Engineer: The target is a Cro/Cl family transcriptional regulator from Pseudomonadota: MEELKHFLNSLSLKEQRDFAERCGTTLGYLRKSISKKSILGAEICVAIERESKGEVTRKHLVPHWEFRWPELIE

The starting design is an antibody Fv: VH: QVQLVQSGAEVKKPGSSVKVSCKASGYNFDDGNDSWVRQAPGQGLEWIGGIETDDDYTNYNAKFQGRVTITVDKSTTTAYMELSSLRSEDTAVYFCARKDFSGDMLYPDVWGQGTTVTVSS VL: DIQMTQSPSSLSASVGDRVTITCKASQSIYNQLAWYQQKPGKAPKFLIYAASNRASGVPDRFSGSGSGTDFTLTISSLQPEDFATYFCQQNYVRPLTFGQGTKLEIK

This is the structural model for those sequences.
Amino acid sequence: MEELKHFLNSLSLKEQRDFAERCGTTLGYLRKSISKKSILGAEICVAIERESKGEVTRKHLVPHWEFRWPELIE
Amino acid sequence: QVQLVQSGAEVKKPGSSVKVSCKASGYNFDDGNDSWVRQAPGQGLEWIGGIETDDDYTNYNAKFQGRVTITVDKSTTTAYMELSSLRSEDTAVYFCARKDFSGDMLYPDVWGQGTTVTVSS
Amino acid sequence: DIQMTQSPSSLSASVGDRVTITCKASQSIYNQLAWYQQKPGKAPKFLIYAASNRASGVPDRFSGSGSGTDFTLTISSLQPEDFATYFCQQNYVRPLTFGQGTKLEIK
Repeated sequence: MEELKHFLNSLSLKEQRDFAERCGTTLGYLRKSISKKSILGAEICVAIERESKGEVTRKHLVPHWEFRWPELIE
Repeated sequence: QVQLVQSGAEVKKPGSSVKVSCKASGYNFDDGNDSWVRQAPGQGLEWIGGIETDDDYTNYNAKFQGRVTITVDKSTTTAYMELSSLRSEDTAVYFCARKDFSGDMLYPDVWGQGTTVTVSS
Repeated sequence: DIQMTQSPSSLSASVGDRVTITCKASQSIYNQLAWYQQKPGKAPKFLIYAASNRASGVPDRFSGSGSGTDFTLTISSLQPEDFATYFCQQNYVRPLTFGQGTKLEIK
């Protein structure tokens, strides 16, 4: 979640809102999730990784990501 | 469950304005998004714009930019869409929709019953 | 803007038939596609989100598939209450856009 916070803070406000929209959510929802350290659902995590071009990964977003994506274990 | 109730049908002259209301119940209005869509007779659906109710951020289809204003009165849980400089091609049924989250993503959850706006001289 | 093109524009089918409706996006929308059902004089009803997930209360005879630009809604065994117009919508970028609709008539 700190990675997502850092990524968003590197963008202008307009870019932050456009990023959230391309992930299918809102900037407000993402900011609340960061503040509350919420565990995001699988579909939005994939979208965040895609739209951040890998700067924020599913591994960054989810503790115990191995249970959700065992195919990512090296 | 949540319900959206829209204001009644309107007949308007070209050049005037219309303001459609959409009253919500059963929702936390601060966490939702309102969206507005219209459907001309015998036609498909067209997105007009929306508002994120937590910070009143509005976004409009460029086709309507400058003629549309979407607002929310949180004390009455009512959203409004006002369209100005009406033309005959603005004749349509106008729907409000409330979006909610599923898997942290926004999806439409419930729609109002629609408001028929007729623009004729 | 992302154009959404549906086919066919209309079709007729019998109760029990399997029907498919397609939707094509003018550029990739990944899986950010929804399907709606609309009956005459009614507001749209939400059916499918993220291309393939059924909304709450939607019968399992409705299924969605596809990603990128090509998407399909399938009704596996048509029921009398499935007479309606079906729309796809992309949720990837503004303006949010709908397909032109597919009218399903039941013989």

How does it sit?

Analyst: All structures and binding changes here are computed, with none measured in a lab. Numbering is sequential along the target, heavy chain (HC) and light chain (LC).

HC E52 and D55 form salt bridges with target R17, and LC R94 with target E21. In CDR-H3, HC F101 rests against target Y29, while HC L106 makes a backbone hydrogen bond with target G24. LC Y30 and Q32 meet target R50, and LC Y92 lies against target R22 and E51.

Engineer: What does HC L106→I/LC N53→D/LC Y92→V do?

Analyst: It is predicted to diminish binding sharply, leaving no reliable pose. Valine cannot reproduce LC Y92's hydrogen bond to target E51, and aspartate puts negative charge where LC N53 bonded to target E43. Either could hurt, as could the HC edit.

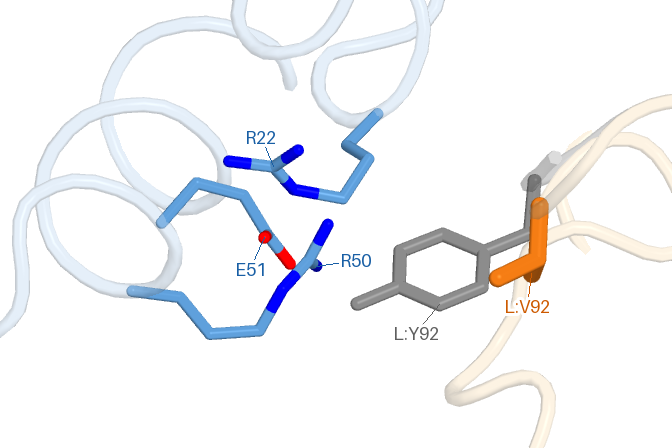
LC Y92→V overlaid on the parent pose near target R22, R50 and E51, with the old side chain gray, the new orange and target residues blue. Only one of the repeated predictions is pictured each time, with dashes for its possible hydrogen bonds; the text goes by what most predictions agree on, which may be fewer bonds.

Engineer: And HC D55→G/LC N91→D/LC V93→D?

Analyst: Predicted binding is greatly diminished, and the placement is uncertain. Glycine removes an acid that paired with target R17, while the new CDR-L3 acids may repel target E21, which LC N91 grazed.

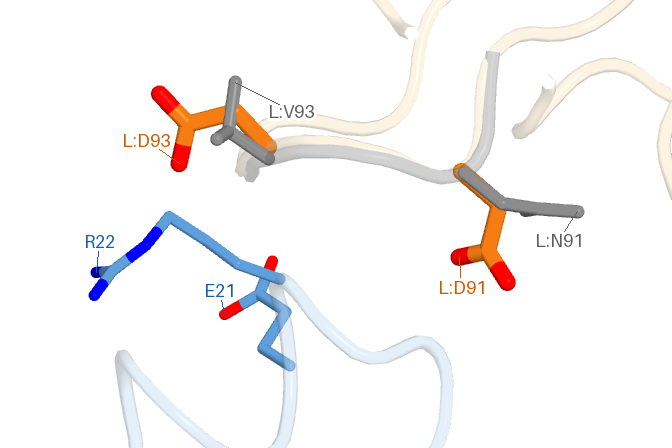
LC N91→D/LC V93→D overlaid on the parent pose near target E21 and R22.

Engineer: How about HC E52→Y/HC F101→Y?

Analyst: This candidate is expected to diminish binding severely, with no dependable pose. HC 101 keeps a ring like the one that met target Y29, but HC 52 loses the charge that paired with target R17, making it the likelier cause.

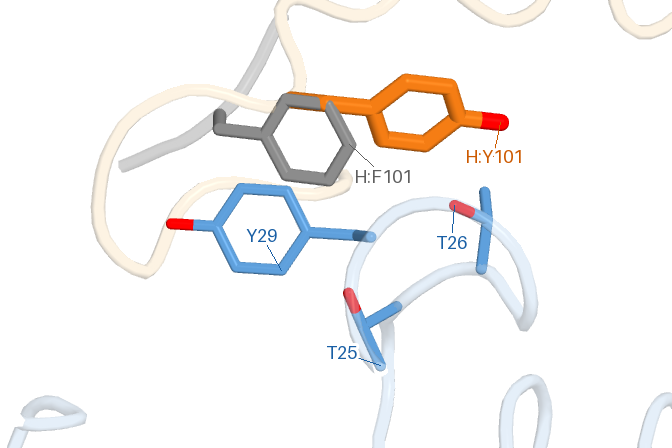
HC F101→Y overlaid on the parent pose near target T25, T26 and Y29.

Engineer: What about LC N53→M/LC Y92→F?

Analyst: Modelled binding diminishes steeply. The edits remove groups that hydrogen-bonded to target E43 and E51. Those acids may need polar partners, though the new contacts are too uncertain to tell.

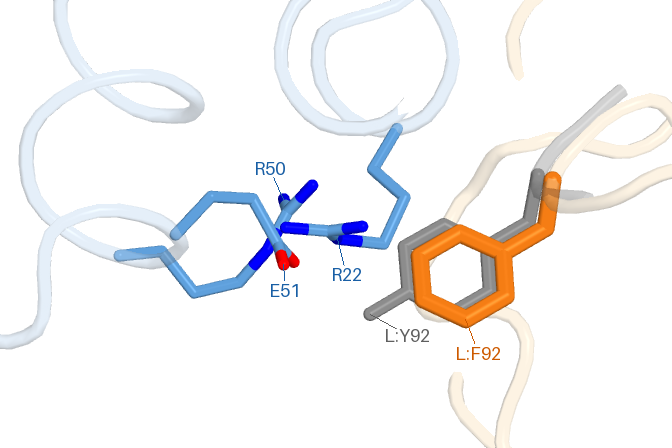
LC Y92→F with target R22, R50 and E51.

Engineer: And HC D104→L/HC M105→L, in CDR-H3?

Analyst: The pair is predicted to diminish binding greatly, without a settled pose. Leucine cannot make HC D104's hydrogen bond to target Y29, and its branching may fit poorly where flexible HC M105 lay against target G24, E43 and I44.

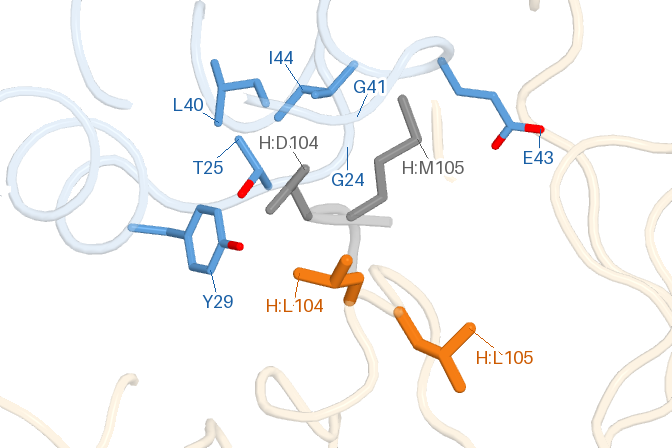
HC D104→L/HC M105→L overlaid on the parent pose near target G24, Y29, E43 and I44.

Engineer: How does HC N33→M/HC F101→D/LC Y92→F fare?

Analyst: Computed binding is much diminished, and no trustworthy pose emerges. HC N33 only brushed target T26, so likelier causes are losing the ring against target Y29 or the hydroxyl facing target E51.

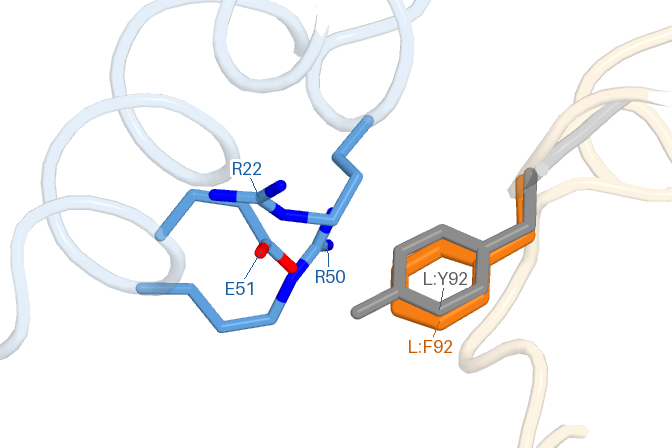
LC Y92→F overlaid on the parent pose near target R22, R50 and E51.

Engineer: What does LC A50→R do alone?

Analyst: Predicted binding is essentially unchanged. Alanine scarcely reached target E43, whereas arginine forms a salt bridge with it. However, hydrogen bonds from LC Q32, N53 and R94 to target R50, E43 and E21, respectively, disappear, perhaps cancelling the gain. The start remains the parent sequence.

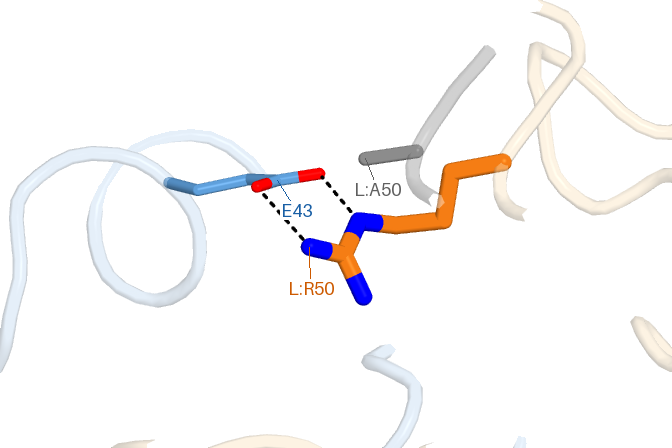
LC A50→R with target E43.

Engineer: And HC M105→R/LC R94→L?

Analyst: That is expected to diminish binding heavily, with the pose unresolved. Leucine forfeits the salt bridge to target E21, and arginine may be awkward beside nonpolar target I44, despite the neighbouring acid.

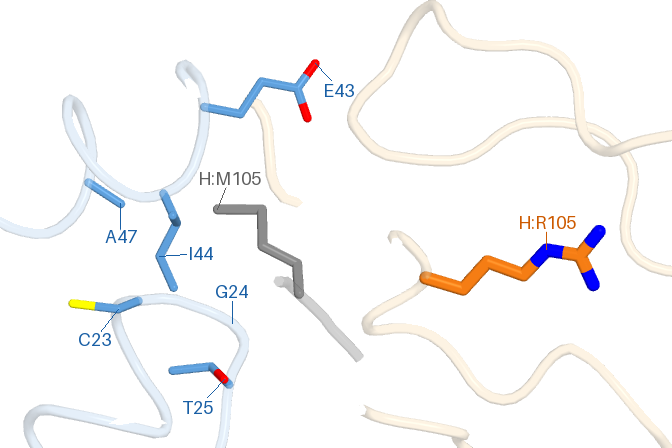
HC M105→R overlaid on the parent pose near target G24, E43 and I44.

Engineer: What about HC D104→G?

Analyst: It is predicted to boost binding, and this candidate becomes the parent sequence. Aspartate contacted target Y29, L40, G41 and I44; glycine keeps only the backbone hydrogen bond to target T25. LC A50 now meets target E43, while LC V93 eases off target R22. Burying a charge among largely nonpolar residues may have cost more than its hydrogen bonds repaid.

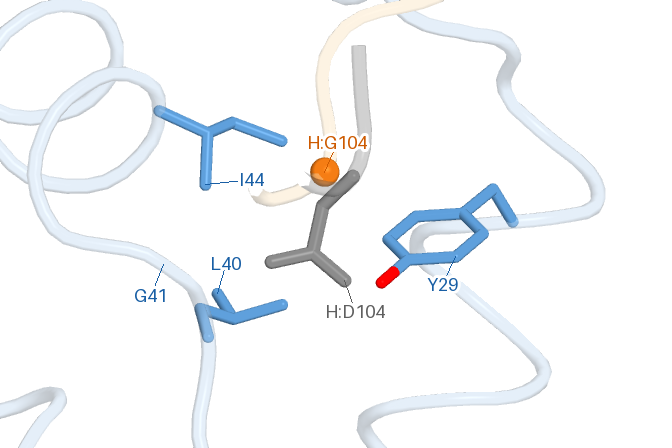
HC D104→G with target Y29, L40, G41 and I44.

Engineer: And HC D34→I, in CDR-H1?

Analyst: Modelled binding is sharply diminished, with no reliable placement. HC D34 had no consistent target contact, so the interface doesn't explain this. It may support the binder's own loops.

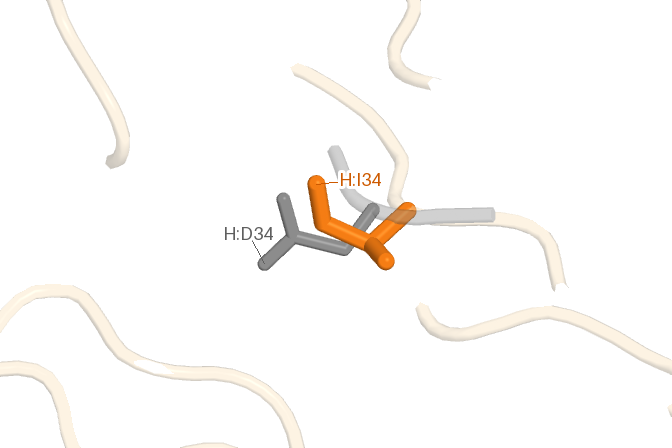
HC D34→I, with no target residue near enough to draw.

Engineer: How does HC T53→L/HC S102→I/LC V93→I fare?

Analyst: It is predicted to boost binding strongly, and all three edits enter the parent sequence. The larger LC I93 restores packing against target R22, while neither HC position steadily touches the target before or after. HC K99 gains a salt bridge to target E21, although HC E52 also nears that acid, and HC F101 reaches target T25. HC G104's bond to target T25 goes, as do the LC A50 and N53 contacts with target E43. The loops seem to resettle, and no single edit can take credit.

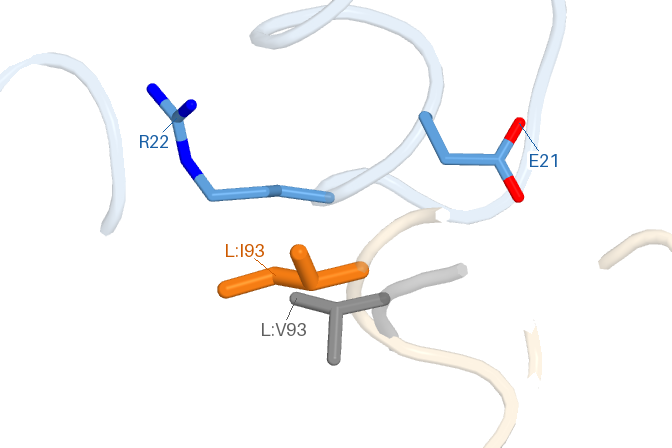
LC V93→I with target E21 and R22.

Engineer: What about HC F101→Y/HC P108→I?

Analyst: Predicted binding gets a boost, and both edits join the parent sequence. Tyrosine keeps the ring against target T25 and Y29 and adds a hydrogen bond to that threonine. HC 108 has no steady target contact either way, but replacing proline could alter CDR-H3's shape, so either edit may contribute.

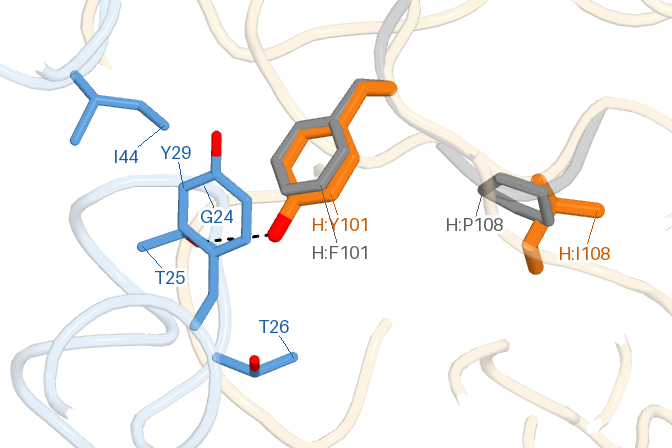
HC F101→Y/HC P108→I with target T25 and Y29.

Engineer: And HC Y101→F/HC I102→S/HC L106→F?

Analyst: This candidate is computed to diminish binding greatly. HC 101 loses its hydrogen bond and packing with target T25, and HC D54 leaves target G28. HC F106 keeps leucine's contacts and reaches target Y29, possibly crowding HC 101. HC 102 still lacks steady target contact, so any effect there is probably indirect.

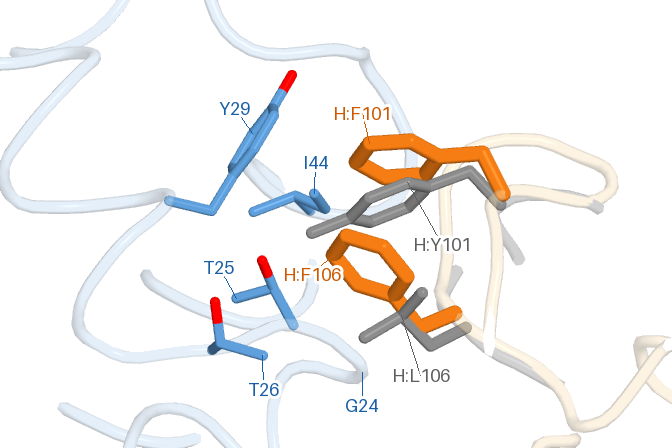
HC Y101→F/HC L106→F with target G24, T25 and Y29.

Engineer: What does HC G103→K/LC Y30→V do?

Analyst: Expected binding diminishes steeply. HC 103 merely skims the target before and after, and LC V30 still touches target R50. But HC K99 loses its salt bridge to target E21, and LC Q32 its hydrogen bonds to target R22 and R50. Glycine's flexibility or tyrosine's bulk may keep those residues positioned.

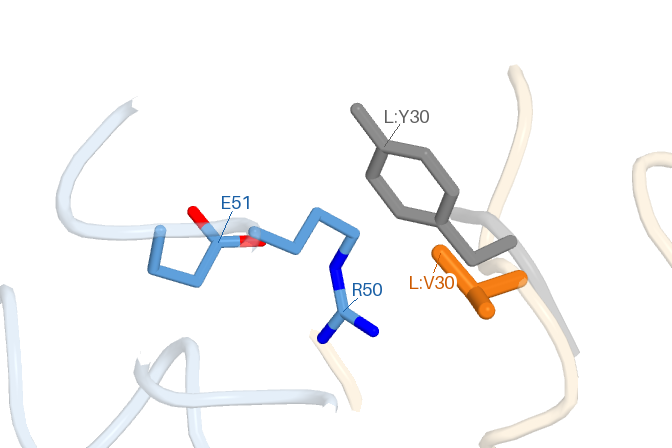
LC Y30→V with target R50 and E51.

Engineer: How about HC E52→H/HC L106→Y?

Analyst: It is predicted to diminish binding severely. Histidine stays against target T26 but loses the salt bridge to target R17. HC Y106 keeps its backbone bond and reaches target Y29, while HC Y101 trades target T25 for I44 and HC D54 leaves target G28. Lost charge pairing and crowding are both plausible causes.

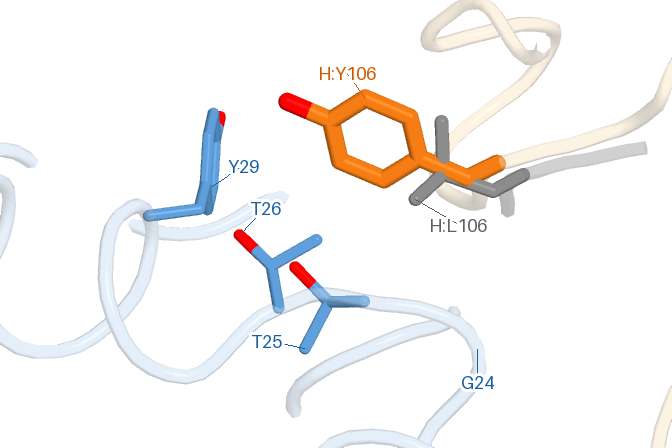
HC L106→Y with target G24, T25 and Y29.

Engineer: Which design comes out best overall?

Analyst: The one carrying HC T53→L/HC F101→Y/HC S102→I/HC D104→G/HC P108→I/LC V93→I, which together are predicted to boost binding greatly over the start, with a confident pose.

Its sequence is: VH: QVQLVQSGAEVKKPGSSVKVSCKASGYNFDDGNDSWVRQAPGQGLEWIGGIELDDDYTNYNAKFQGRVTITVDKSTTTAYMELSSLRSEDTAVYFCARKDYIGGMLYIDVWGQGTTVTVSS VL: DIQMTQSPSSLSASVGDRVTITCKASQSIYNQLAWYQQKPGKAPKFLIYAASNRASGVPDRFSGSGSGTDFTLTISSLQPEDFATYFCQQNYIRPLTFGQGTKLEIK

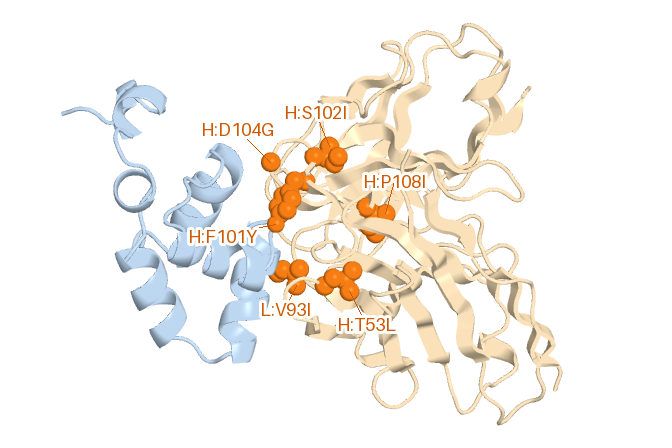
The whole final complex, target pale blue and binder pale orange, with side chains that differ from the start as orange spheres.

Engineer: What does this target want from a binder?

Analyst: The predictions favor complementary charges: acids at HC 52 and 55 for target R17, and bases at HC 99 and LC 94 for target E21. They favor tyrosines at HC 101 against target T25 and Y29, at LC 92 against target R22 and E51, and at LC 30 beside target R50, which polar LC Q32 also holds. Glycine suits HC 104, while nonpolar side chains suit HC 105 and 106 around target G24, and LC 93 against target R22.

They argue against removing those charges or hydroxyls, adding acids near target E21, placing rings at HC 106, or putting isoleucine at HC 34. Most of these preferences come from combined edits, so individual contributions remain inferences.